# Side-chain replacements in a nanobody against a DUF1905 protein

The target was a DUF1905 domain-containing protein from the Parcubacteria group.

Target sequence: MKSFEVKGKVWRYQGEGAWHFVYVPKDLSQRIKDATRNKKKVGFHFVKVKATIGKTSWNTTLFPTKDGPYLIAIKADVRHKENIAEGDAVKIDCKLL

Starting nanobody, numbered sequentially along the chain: QVQLVESGGGLVQAGGSLRLSCAASGFTFSISNMGWYRQAPGKEREFVAAIIILTDYTYYADSVKGRFTISRDNAKNTVYLQMNSLKPEDTAVYYCAVRPYNSDTGEFSPYYWGQGTQVTVSS

All structures and binding outcomes here were computed, with no affinity measurements behind them.

## 1. G106→T

G106→T in the binder's CDR3 ranked level with the starting design, which remained the reference. Glycine had made backbone hydrogen bonds to target T60 and T61, whereas threonine only grazed target K48 and N59. A new contact between binder P110 and target F44 may have offset the loss.

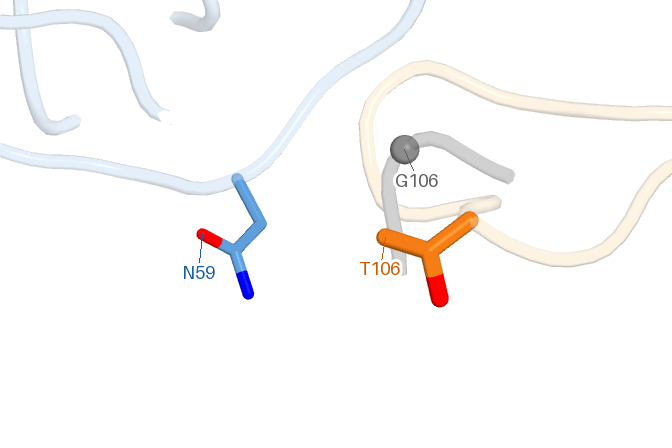
G106→T near target N59, with the old binder laid onto the new pose, the old side chain gray, the new one orange and the target blue. The close-ups each come from a single predicted structure, whose polar contacts are dashed; a bond that most other predictions lack is treated as absent in the text.

## 2. D56→T + Y101→D

D56→T + Y101→D gave a far poorer predicted binder and was discarded. Binder D56 had formed a salt bridge with target K66, and Y101 had rested against target W19 and F63. The variant could not be placed reliably. A carboxylate beside those aromatic rings was plausibly costly, but this step did not separate the replacements.

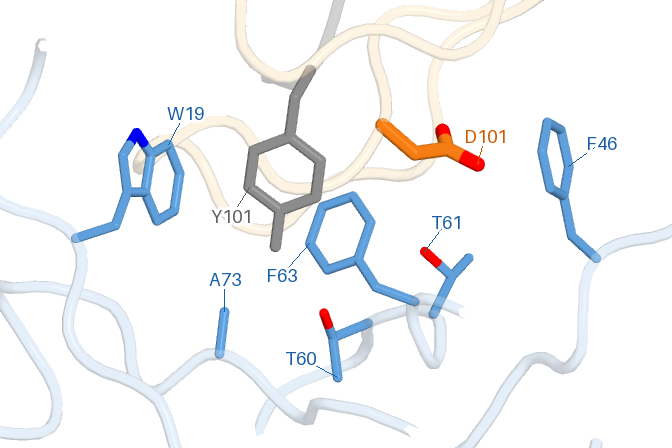
Y101→D with target W19, F46, T60, T61, F63 and A73.

## 3. N33→A

N33→A in CDR1 ranked better and became the reference. Asparagine had contacted target F44 and F46. Alanine kept the F46 contact, and binder R99 gained a hydrogen bond to the F44 backbone. A small nonpolar group probably suited these phenylalanines better than an amide needing polar partners.

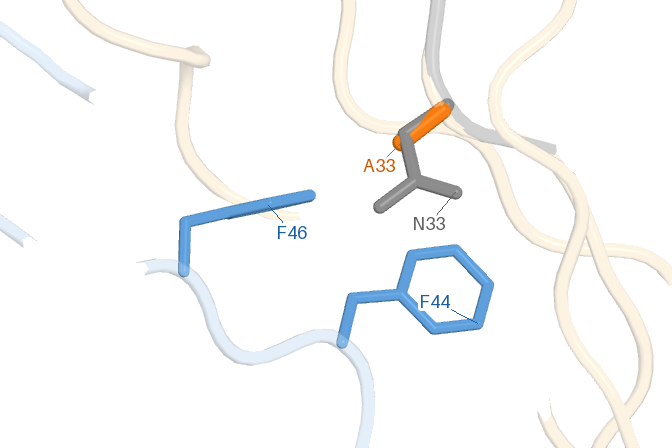
N33→A beside target F44 and F46.

## 4. F108→P

With F108→P in CDR3, the modelled interaction got weaker, so phenylalanine stayed. Its ring had touched target F46, T61 and F63. Proline did not reach F63, and the bond from binder R99 to target F44 disappeared. Spanning this aromatic patch seemed to require a large side chain.

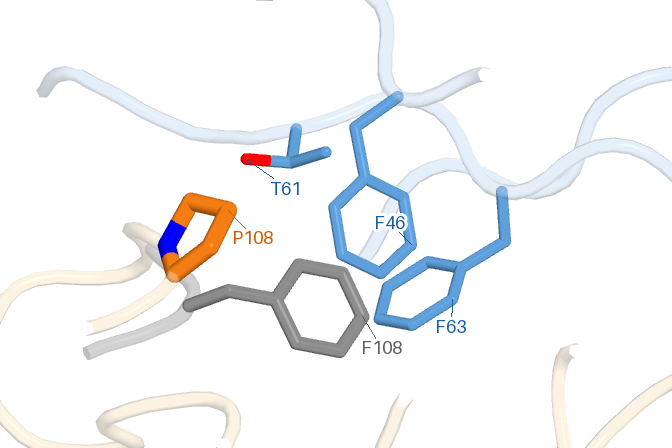
F108→P with target F46, T61 and F63.

## 5. D56→V

D56→V in CDR2 ranked about the same as the reference and was not kept. Valine gave up the salt bridge to target K66 and found no lasting partner. The bridge thus appeared dispensable, which pointed to Y101→D as the likelier cause of the drop in step 2.

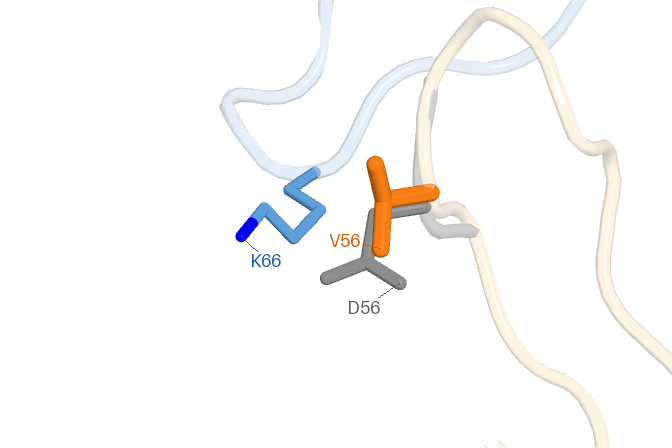
D56→V near target K66.

## 6. I31→Y

I31→Y in CDR1 left the ranking essentially unchanged, and the reference stood. Tyrosine kept isoleucine's contact with target W19 and added hydrogen bonds to the backbone of target E16 and G17. Binder S103 lost target W19, however, and G106 lost its bond to target T60, perhaps cancelling the gain.

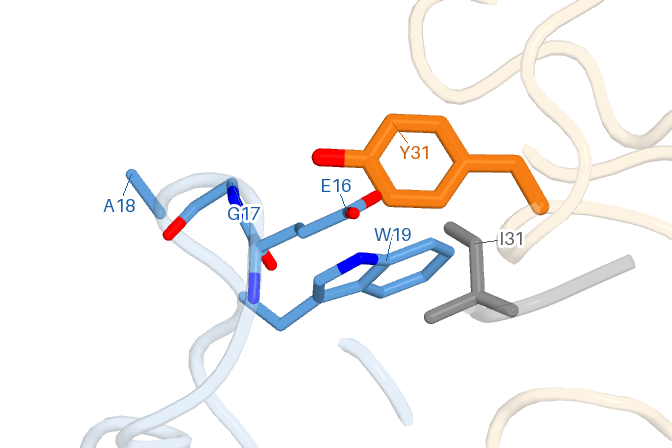
I31→Y with target E16, G17, A18 and W19.

## 7. S103→E + P110→F

The CDR3 pair S103→E + P110→F scored below the reference and was dropped. Glutamate touched target W19 as serine had, and neither residue at binder position 110 engaged the target consistently. Elsewhere, target F44 lost contact with framework Y37 and F47, along with its bond to binder R99, suggesting an indirect cost.

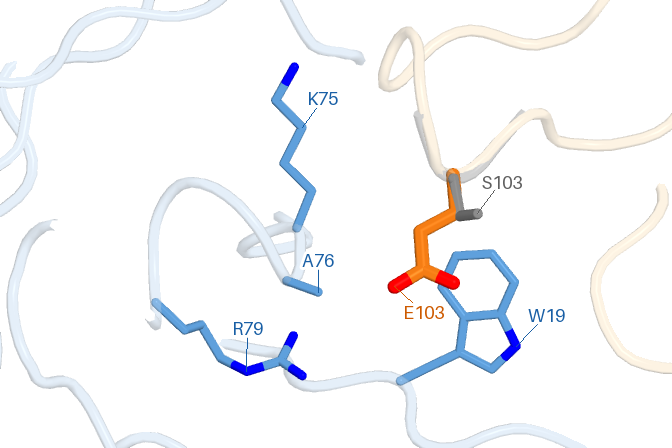
S103→E with target W19, K75, A76 and R79.

## 8. A50→N + E107→Q

A50→N + E107→Q ranked on a par with the reference and was not adopted. In CDR2, N50 kept alanine's contact with target F44 and hydrogen-bonded to the backbone of target G43, but binder Y37 and F47 lost their hold on that loop, possibly an even trade. In CDR3, Q107 only skimmed the target, much as glutamate had.

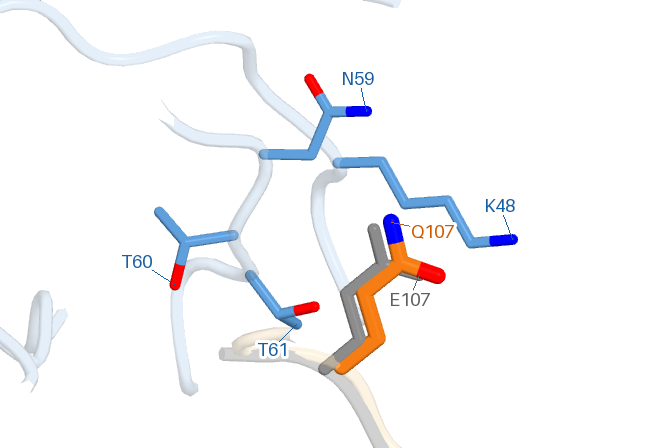
E107→Q near target K48, N59, T60 and T61.

## 9. A50→N + S103→E

A50→N + S103→E gave a comparable predicted binder, leaving the reference in place. Binder N50 added a contact with target G43, while E103 touched target W19 and K75 and bonded to the backbone of target A76. Losses between target F44 and binder Y37, F47 and R99 may have balanced these additions.

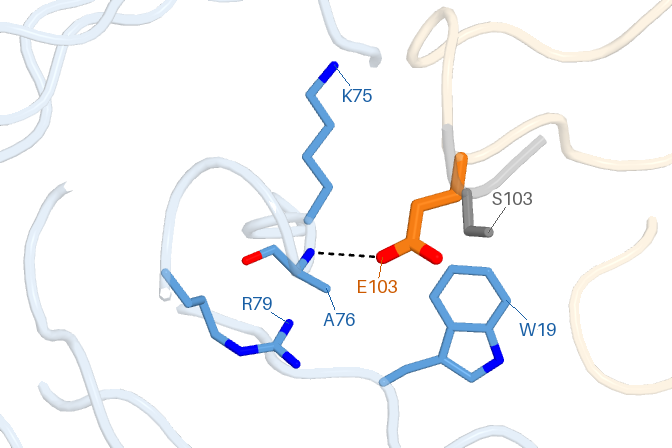
S103→E beside target W19, K75, A76 and R79.

## 10. S103→E

S103→E alone made no appreciable difference to the ranking and was not carried forward. Glutamate again extended beyond serine's contact with target W19 to K75 and A76, without evident benefit. This neutrality suggested that P110→F, alone or in combination, had caused the decline in step 7.

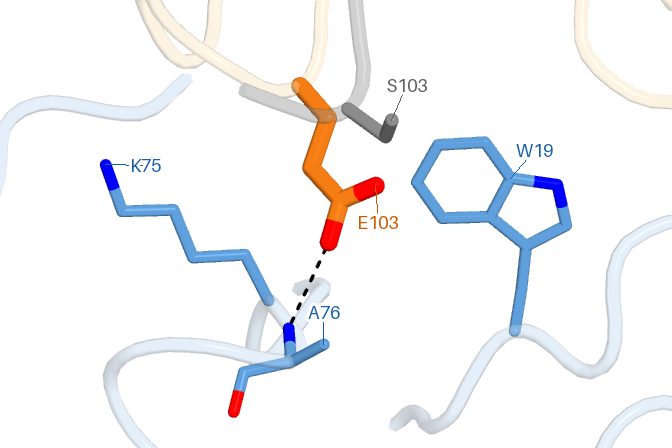
S103→E with target W19, K75 and A76.

## 11. G35→K + T55→E

G35→K + T55→E ranked worse and was rejected. In CDR1, G35 had brushed target F44, while lysine made no stable contact, and binder Y37 and F47 came away from that loop. In CDR2, E55 touched target T65 and L71 but lost threonine's hydrogen bond to the backbone of target P64. Either a charge near F44 or the missing bond could have been responsible.

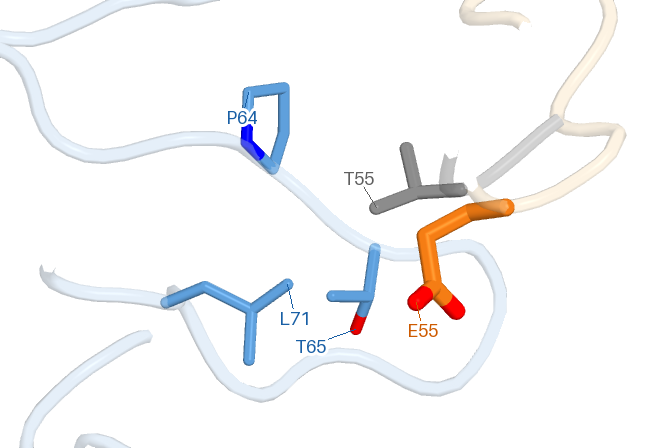
T55→E with target P64, T65 and L71.

## 12. G106→T + Y111→P

The modelled interaction weakened with G106→T + Y111→P, and the pair was set aside. T106 again lacked glycine's bonds to target T60 and T61, while P111 lost tyrosine's packing and hydrogen bond with target F44. Binder R99 and D104 also lost hydrogen bonds. Since G106→T had been tolerated in step 1, loosening CDR3 at both sites may have been too much.

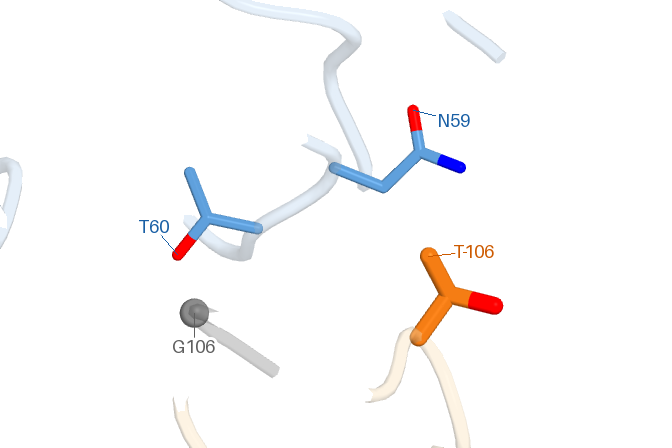
G106→T near target N59 and T60, with the old binder laid onto the new pose.

## 13. A97→V + E107→Q

A97→V + E107→Q in CDR3 scored above the reference and took its place. Valine, like alanine, lay against target F44, and glutamine settled against target K48, which glutamate had only grazed. Meanwhile, target F44 lost its contact with binder F47 and its hydrogen bonds to R99 and Y111. Closer packing may have outweighed those losses, though neither replacement was tested alone.

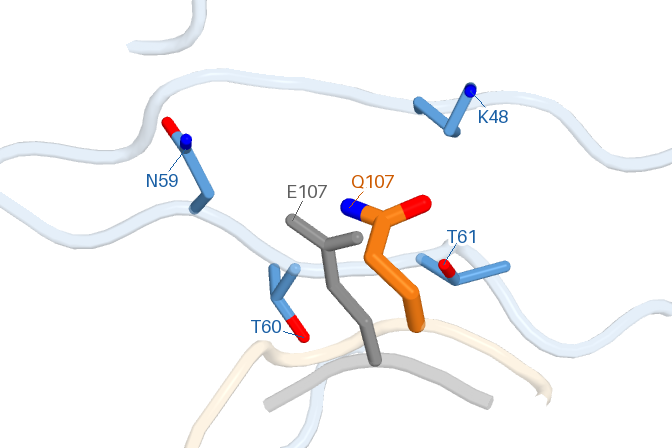
E107→Q with target K48, N59, T60 and T61.

## 14. A50→N

A50→N by itself gave a poorer predicted binder, so alanine stayed. Asparagine kept the contact with target F44 and bonded to the G43 backbone, while binder Y59 traded a bond to target H45 for one to K41. These contacts did not clearly explain the decline. The amide had been tolerated in steps 8 and 9, so it perhaps fitted less well once binder V97 also bordered F44.

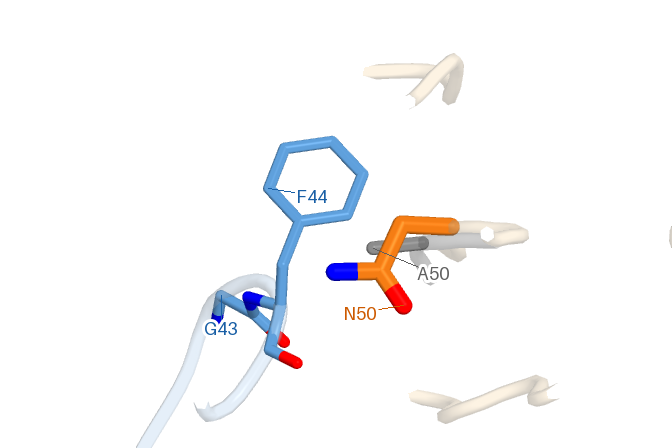
A50→N beside target G43 and F44.

## 15. T55→L + R99→W

T55→L + R99→W ranked far worse and was discarded. Leucine met target F63 and L71 instead of P64 and T65, and had no hydroxyl to bond to the P64 backbone. Tryptophan touched target F44 and F46 as arginine had, but binder A33 lost F44 and D56 lost target K66. The bulkier pair may have shifted the interface, with each replacement's share unresolved.

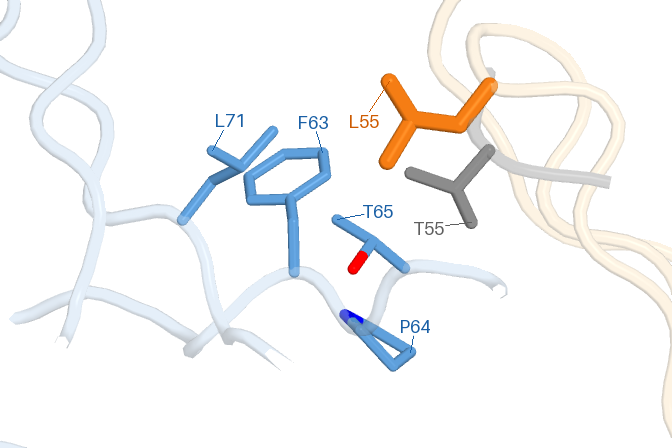
T55→L with target F63, P64, T65 and L71.

## 16. Y111→P

With Y111→P in CDR3, the modelled interaction got stronger, and this variant became the reference. Proline gave up tyrosine's contact with target F44, and binder I52 lost target F46, so the contacts did not explain the gain. Proline may have restrained the loop in a useful shape. Unlike in step 12, binder G106 was intact and Y111 had no hydrogen bond to F44 left to lose.

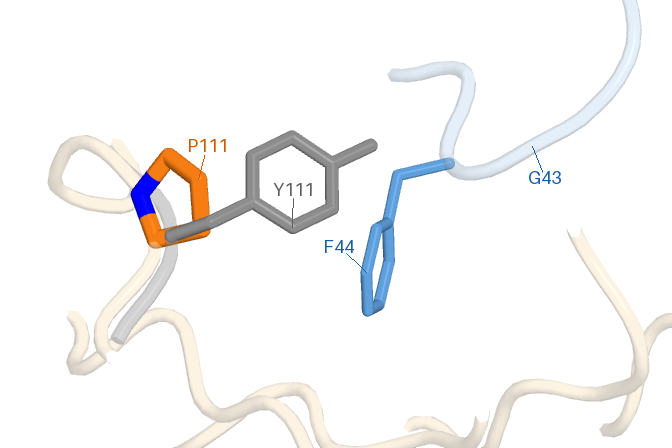
Y111→P near target G43 and F44.

## Final design and target preferences

The best design carried N33→A + A97→V + E107→Q + Y111→P. It ranked far better than the start, with a confidently predicted interface.

Final sequence: QVQLVESGGGLVQAGGSLRLSCAASGFTFSISAMGWYRQAPGKEREFVAAIIILTDYTYYADSVKGRFTISRDNAKNTVYLQMNSLKPEDTAVYYCVVRPYNSDTGQFSPPYWGQGTQVTVSS

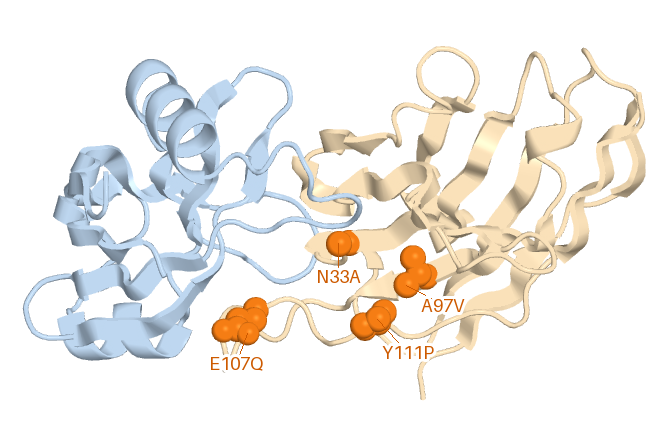
The final complex, with the target pale blue, the binder pale orange and side chains that differ from the start as orange spheres.

The predictions favored close, largely nonpolar cover for the target's aromatic residues. Around target F44 and F46, this meant compact side chains at binder A33, A50 and V97, alongside Y37 and R99. Target W19, F46 and F63 appeared to call for the rings of binder Y101 and F108. Binder T55 supplied a small hydrogen-bonding side chain at target P64, although it was only ever replaced in pairs. Neutral Q107 beside target K48 was favored together with V97, and P111 helped with both present and G106 intact.

The predictions argued against proline at binder position 108 and, once V97 and Q107 were present, asparagine at 50. They also disfavored pairs that put charge at 35, 55 or 101, or added bulk at 55, 99 or 110. Extra hydrogen bonds from positions 31 and 103 brought no predicted gain, and the salt bridge from position 56 appeared optional.